Engineer: The target is a type II toxin-antitoxin system VapC family toxin from Nevskia.

Target sequence: MLYFDTSFLLPYFTTEASSTAVETFFSRHDFESFTISQWTATEFHSAISFKIRSGQLAAAMHDAILERFATARAETFLVVLPTAADFELAGGLLRDWKSGLRSGDALHLAIARNREATLVTLDKTLLKVARSLKIAHKTLPGS

Starting nanobody sequence: QVQLVESGGGLVQPGRSLRLSCAASGYIRIGFTVAWYRQAPGKQRELVASISYVGFTDYADSVKGRFTISRDNGKNTVYLQMNSLKPEDTAVYYCNVPSLDYWGQGTQVTVSS

The two are predicted to dock like this:
Amino acid sequence: MLYFDTSFLLPYFTTEASSTAVETFFSRHDFESFTISQWTATEFHSAISFKIRSGQLAAAMHDAILERFATARAETFLVVLPTAADFELAGGLLRDWKSGLRSGDALHLAIARNREATLVTLDKTLLKVARSLKIAHKTLPGS
Amino acid sequence: QVQLVESGGGLVQPGRSLRLSCAASGYIRIGFTVAWYRQAPGKQRELVASISYVGFTDYADSVKGRFTISRDNGKNTVYLQMNSLKPEDTAVYYCNVPSLDYWGQGTQVTVSS
């Protein structure tokens, strides 16, 4: 079971330097269960809205991106609902103030851990903390 | 495994149009970026146009304004509309999925009087 955070998902739905590598990753792991959460969906909408307001994405692409994301949520990904246990673990992880972990990232770690999933992320801080905590993780080759 | 089949090539006069199709067959769990390449005799294969899963397009300078790439995700088909064809457009045209390095067998386009 692979659990994807928002940082890994965004290049698949946009045009960024890592877009081809993310597509390759999905193809190479096609035998795996693909999972995101409702927290991932919330962050995705926030990130797309910001990219459009900041001029990183053309406003004309907004409806196409959201349509593709809705299709992927229905057909490609298992979407899990964060539980009370996920929020409790995330809060616990944040007690380590030296880690640099942010609340949204702590929730991704907690969701992945509580489901014994492999966290898949492009976020370097999240990878560092996952490694330190011996939480199963993956990223793109060459990282 | 995904298989790619190009169609729509042929012999046409300069200034005319052709529409190429790239149909993807097999089980497709994940949408892909699709690109059109072309290779003229004695030349290297060159990128013509690409379209992402979502519909972001890119074009070689030599075809901008004349060629339009589009996709129909319901049919898993990508199209290349080639208008105002020139003798320089004569080549074998290949569709490709860059993330998988999958290639079609190619379709010949010949533009001559």
């Amino acid at each position: 079971m692979l659990y994807f955070d928002t940082s890994f998902l965004l290049p698949y739905f946009t045009t960024e330097a890592s877009s081809t590598a993310v597509e390759t990753f999905f193809s190479r792991h096609d035998f795996e269960s693909f999972t995101i959460s409702q927290w991932t969906a919330t962050e995705f909408h926030s990130a797309i809205s910001f990219k459009i307001r900041s001029g990183q994405l053309a406003a004309a692409m907004h409806d196409a991106i959201l349509e593709r994301f809705a299709t992927a949520r229905a057909e490609t990904f298992l979407v899990v609902l964060p539980t009370a246990a996920d929020f409790e673990l995330a809060g616990g992880l944040l007690r380590d103030w030296k880690s640099g972990l942010r609340s949204g990232d702590a929730l991704h770690l907690a969701i992945a851990r509580n489901r014994e999933a492999t966290l898949v992320t492009l976020d370097k801080t999240l990878l560092k903390v996952a490694r330190s905590l011996k939480i199963a993780h993956k990223t793109l080759p060459g990282s | 495994q995904v298989q790619l089949v190009e169609s729509g090539g042929g012999l046409v006069q300069p200034g005319r149009s052709l529409r190429l199709s790239c149909a993807a067959s097999g089980y497709i769990r994940i949408g892909f970026t699709v690109a059109w390449y072309r290779q003229a005799p004695g030349k290297q294969r060159e990128l013509v146009a690409s379209i992402s899963y979502v519909g972001f397009t890119d074009y070689a300078d030599s075809v901008k304004g004349r060629f339009t790439i589009s996709r129909d995700n319901g049919k898993n088909t990508v199209y290349l509309q080639m208008n105002s064809l020139k003798p320089e457009d004569t080549a074998v045209y290949y569709c490709n999925v860059p993330s998988l390095d999958y290639w079609g067998q190619g379709t010949q386009v010949t533009v001559s009087s």

Analyst: All structures and binding effects here are inferred by computation rather than observed.

Engineer: Numbering each chain sequentially, does F56M in the binder weaken the interaction?

Analyst: Yes, it is predicted to weaken it greatly. F56, in CDR2, rests against target T14, T15, L57, M61 and I65, and the variant has no reliable pose. A flexible methionine probably fills that site less well than a flat ring.

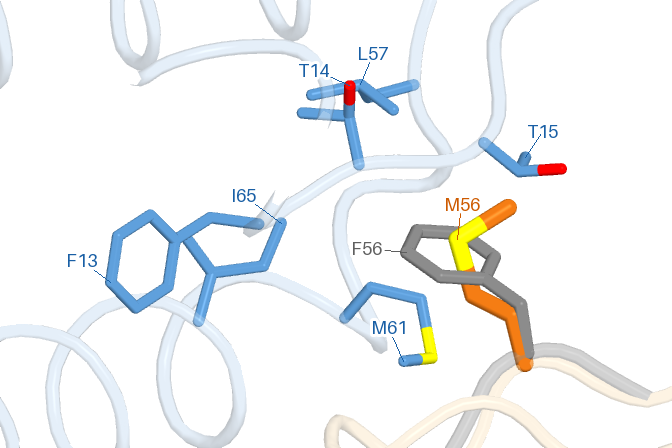
F56M overlaid on the earlier pose, with the old side chain gray, the new orange, and target residues including T14, L57 and M61 blue. Each close-up shows one of several predicted models, with close polar atoms joined by dashes; the description keeps to bonds found in a majority of the models.

Engineer: Is the S99E variant predicted to be the better binder?

Analyst: No, predicted far worse. S99, in CDR3, touches target E23 and T24, and its backbone hydrogen-bonds to T24. The variant cannot be placed confidently, perhaps because glutamate adds bulk and negative charge beside E23.

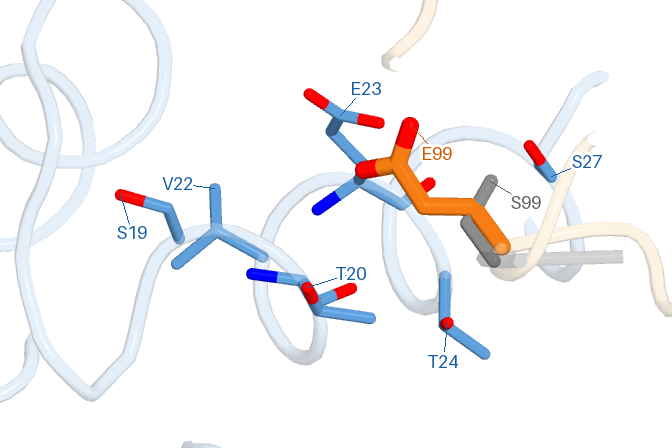
S99E overlaid on the earlier pose, near target E23 and T24.

Engineer: I'm deciding whether to order I30L/F56P. Does it bind better or worse than the baseline?

Analyst: Worse; predicted binding drops sharply, leaving no convincing pose. I30, in CDR1, normally lies against target Y12, F26 and F34. Proline removes the binder's F56 ring and constrains the backbone, a plausible cause, but the two effects are not separated.

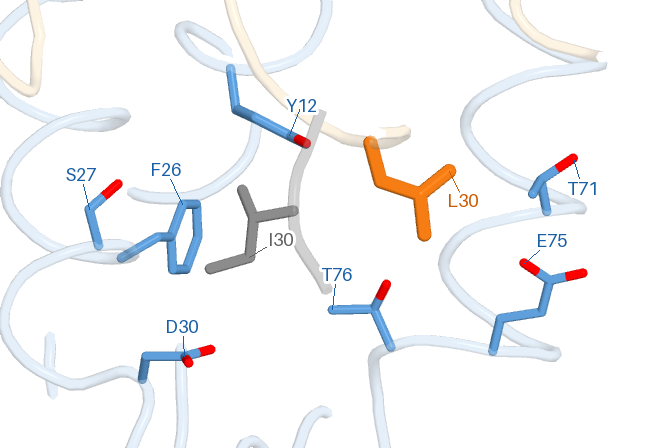
I30L overlaid on the earlier pose, near target Y12 and F26.

Engineer: Thinking about F32L/F56H. Worth it?

Analyst: Probably not; binding is predicted to fall steeply. Binder F32 only grazes target E23, whereas F56 is extensively engaged. Polar histidine may suit target L57, M61 and I65 poorly, though there is no dependable pose to check.

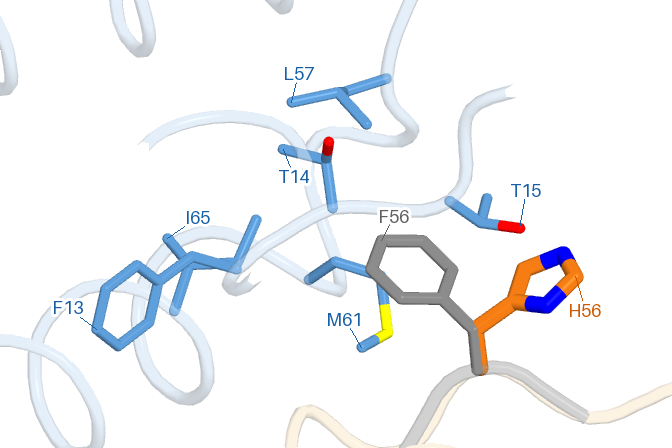
F56H overlaid on the earlier pose, near target L57, M61 and I65.

Engineer: Does S99A weaken the interaction?

Analyst: No, the modelled interaction tightens, and this becomes the baseline. Alanine keeps the packing against target E23 and T24 and the backbone hydrogen bond to T24, so the serine hydroxyl appears dispensable. Binder F32 also gains contact with target S27, which may contribute.

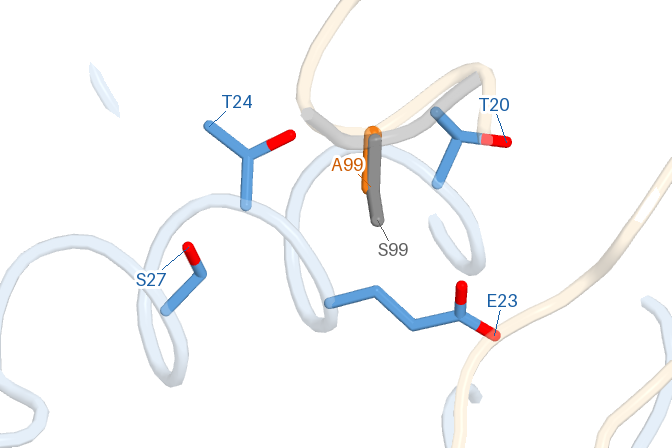
S99A with target T20, E23, T24 and S27.

Engineer: Is T33E predicted to improve on that?

Analyst: No, predicted much worse. T33, in CDR1, hydrogen-bonds to target E23 through both backbone and side chain. Glutamate replaces a hydrogen-bond donor with a charge likely to repel E23, and no credible pose emerges.

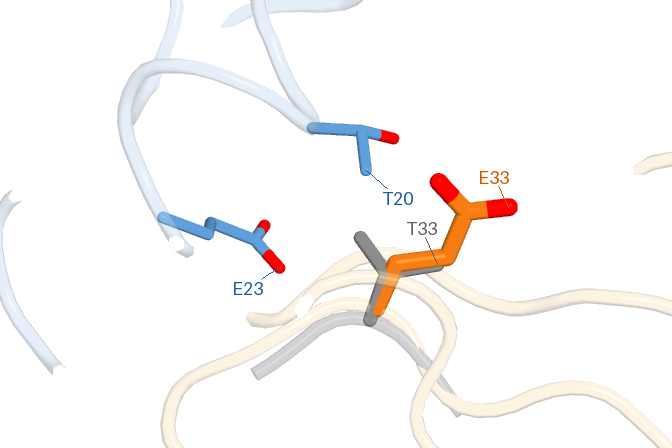
T33E overlaid on the earlier pose, near target T20 and E23.

Engineer: If I order G31D, should I expect better or worse binding?

Analyst: Far worse, by prediction. The backbone of binder G31 hydrogen-bonds to target Y12. The variant's placement is uncertain, but that close approach may leave no room for a side chain, or may need glycine's flexibility.

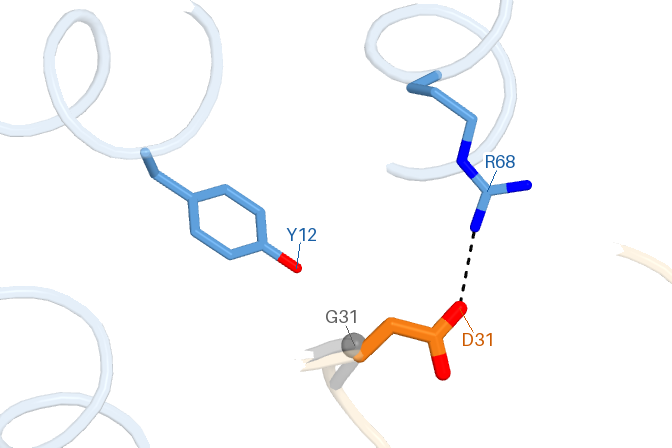
G31D with target Y12 and R68.

Engineer: Is R29Y/F32K worth trying?

Analyst: Probably not; a large loss is predicted, with no trustworthy pose. Binder R29 forms a salt bridge with target D30, hydrogen-bonds to the D30 and E32 backbones, and touches F34. Tyrosine cannot supply that charge. Lysine also replaces the binder ring lying against target E23 and S27, so either substitution could be responsible.

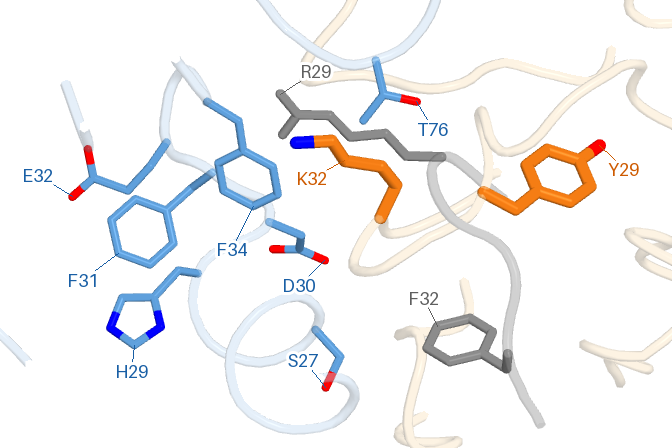
R29Y/F32K with target S27, D30, E32 and F34.

Engineer: Does R29G/T33E weaken the interaction?

Analyst: Yes, severely in the prediction, and no clear binding mode remains. Glycine removes the side chain that pairs with target D30. However, T33E is already very damaging alone, presumably through target E23, so this says little about R29G itself.

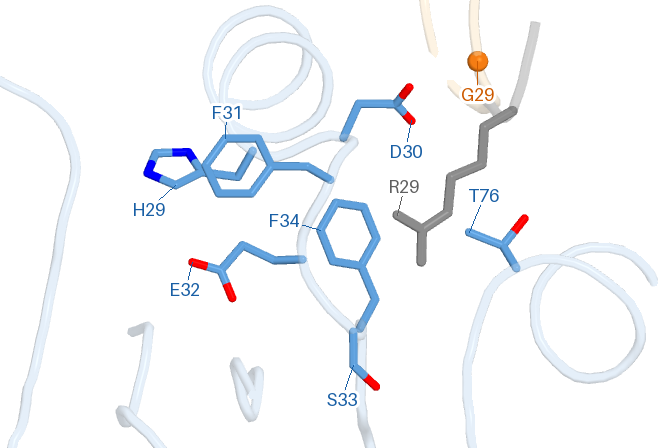
R29G overlaid on the earlier pose, near target D30, E32 and F34.

Engineer: Is Y53N/L100A predicted to be the better binder?

Analyst: Yes, predicted better, and both substitutions join S99A in the baseline. In CDR2, Y53 lies against target Y12, F13 and R68; the smaller asparagine keeps the Y12 contact and hydrogen-bonds to R68. In CDR3, L100 contacts target S27, which alanine hardly reaches. The new hydrogen bond may outweigh the lost packing, but neither substitution can be credited alone.

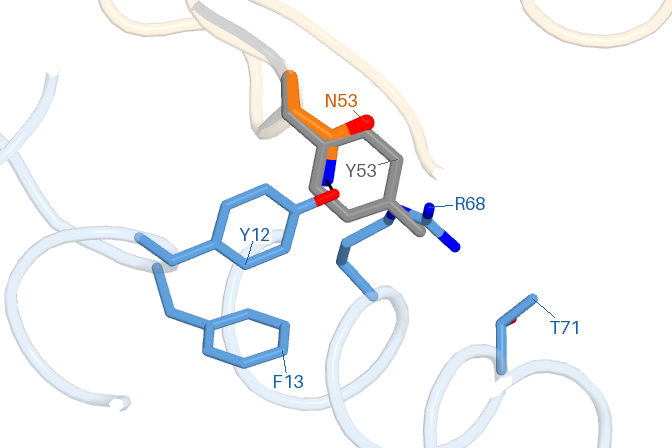
Y53N with target Y12, F13 and R68.

Engineer: I'm considering ordering F32K/P98L. Better or worse than the baseline?

Analyst: Worse; computed binding drops a long way, and the pose is unresolved. Binder F32 sits against target E23 and S27, while binder P98 just brushes target T20. Lysine may pack poorly, or losing proline may reshape CDR3.

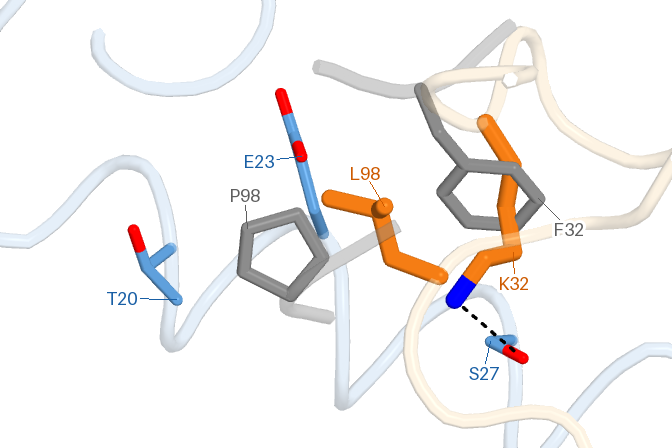
F32K/P98L with target T20, E23 and S27.

Engineer: Thinking about N53F/A99V. Worth it?

Analyst: Probably not; binding is predicted to fall. Phenylalanine restores packing with target F13 and R68 but loses the hydrogen bond to R68. Valine keeps target E23 but loses T24, backbone hydrogen bond included, perhaps because its branched side chain crowds the helix. Binder F32 and V54 also lose contact with target E23 and I65, respectively. Either substitution could be the cause.

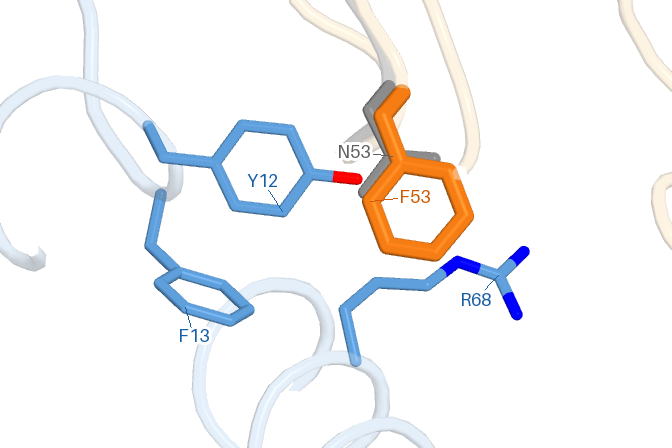
N53F with target Y12, F13 and R68.

Engineer: Does F56I/A100F weaken the interaction?

Analyst: Yes, a large weakening is predicted, without a reliable pose. Isoleucine is hydrophobic but may not span target T14, T15, L57, M61 and I65 as the ring does. A100F also adds bulk near target S27, so the cause is ambiguous.

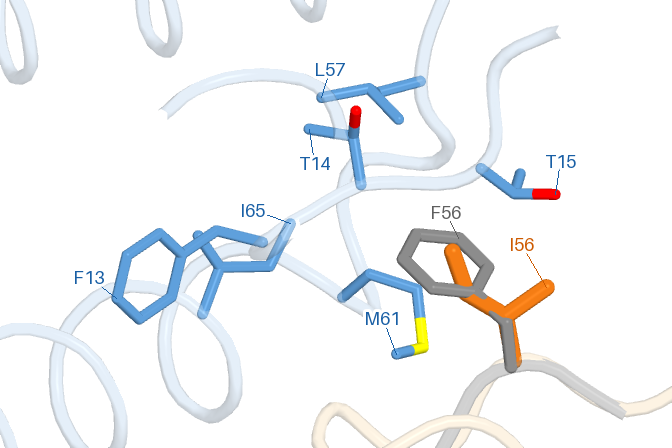
F56I overlaid on the earlier pose, near target T14, L57, M61 and I65.

Engineer: Is I30L/F32L predicted to be the better binder?

Analyst: Yes, predicted far better, and it becomes the baseline. Binder L30 keeps isoleucine's contacts with target Y12, F26 and T76 and adds F34, suggesting a better fit to this aromatic patch. Binder L32 keeps target E23 but gives up S27. Binder R29 gains a backbone hydrogen bond to target D30 and packing against T76. The credit cannot be divided, but both leucines appear in earlier losing variants, which points toward the accompanying F56 substitutions as the problem there.

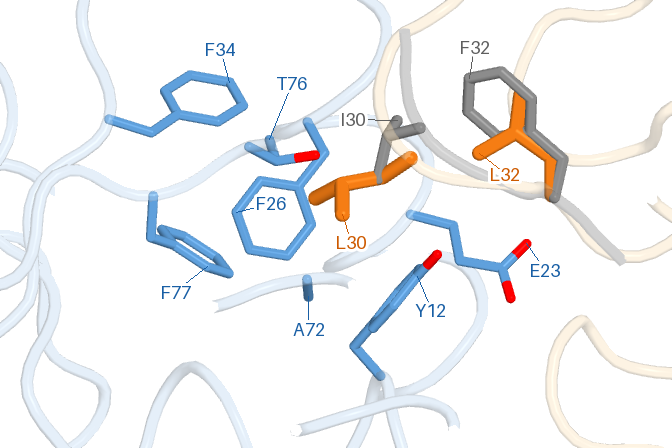
I30L/F32L with target Y12, E23, F26, F34 and T76.

Engineer: I'm deciding whether to order S52N. Does it bind better or worse?

Analyst: Neither; it is predicted to be about the same, so the baseline keeps serine. Binder S52 has no consistent target contact, while asparagine hydrogen-bonds to the backbone of target T14. The contacts do not explain why that brings no gain.

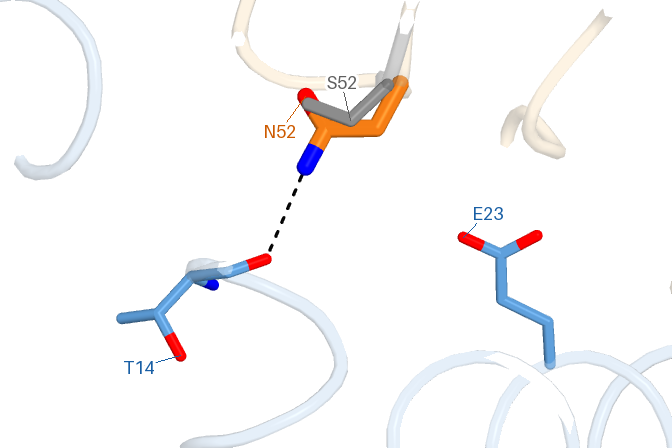
S52N with target T14 and E23.

Engineer: Is T33S/N53R worth a try?

Analyst: Probably not; predicted binding falls heavily, with no settled pose. In this baseline, binder N53 touches target Y12 and hydrogen-bonds to its backbone. Arginine may crowd that site or repel target R68. Serine could keep binder T33's hydrogen bonds to target E23 but lacks its methyl group, so it may contribute too.

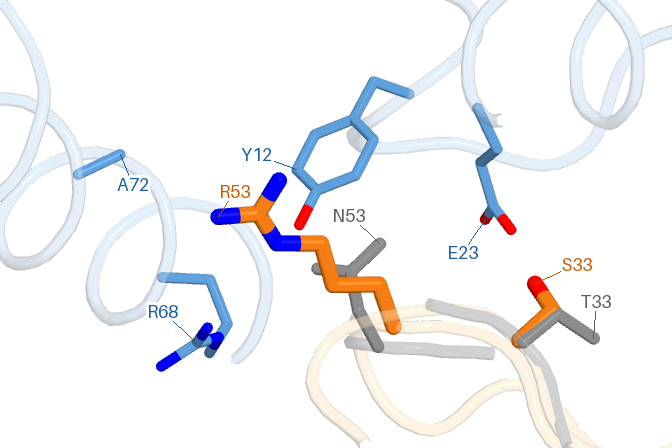
T33S/N53R overlaid on the earlier pose, near target Y12, E23 and R68.

Engineer: Which design is best overall?

Analyst: The one carrying I30L/F32L/Y53N/S99A/L100A. It is predicted to bind far better than the start, with moderate confidence in its modelled interface.

Final sequence: QVQLVESGGGLVQPGRSLRLSCAASGYIRLGLTVAWYRQAPGKQRELVASISNVGFTDYADSVKGRFTISRDNGKNTVYLQMNSLKPEDTAVYYCNVPAADYWGQGTQVTVSS

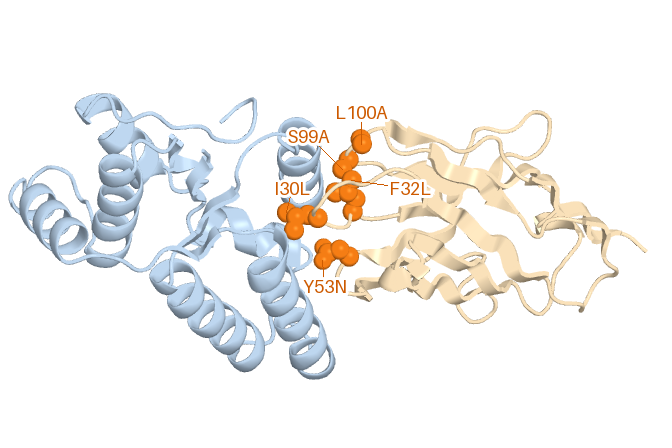
The final complex, with the target pale blue, the binder pale orange, and side chains that differ from the start as orange spheres.

Engineer: What does this target want from a binder?

Analyst: In CDR1, the predictions favor R29 paired with target D30, hydrophobic L30 against target Y12, F26 and F34, glycine at 31 beside target Y12, and T33 hydrogen-bonding to target E23. Leucines at binder positions 30 and 32 are supported as a pair.

In CDR2, they favor the F56 ring against target L57, M61 and I65, and a compact polar asparagine at 53, whose gain comes together with L100A. Binder V54 adds packing against target F13, A64, I65 and R68, though alternatives are untested. In CDR3, they favor a small alanine at 99 that preserves the backbone hydrogen bond to target T24.

They argue against acidic residues at binder positions 31, 33 and 99, and against replacing F56. Replacing R29, lysine at 32, and bulky residues at 53 also look unfavorable, though that evidence comes only from paired substitutions.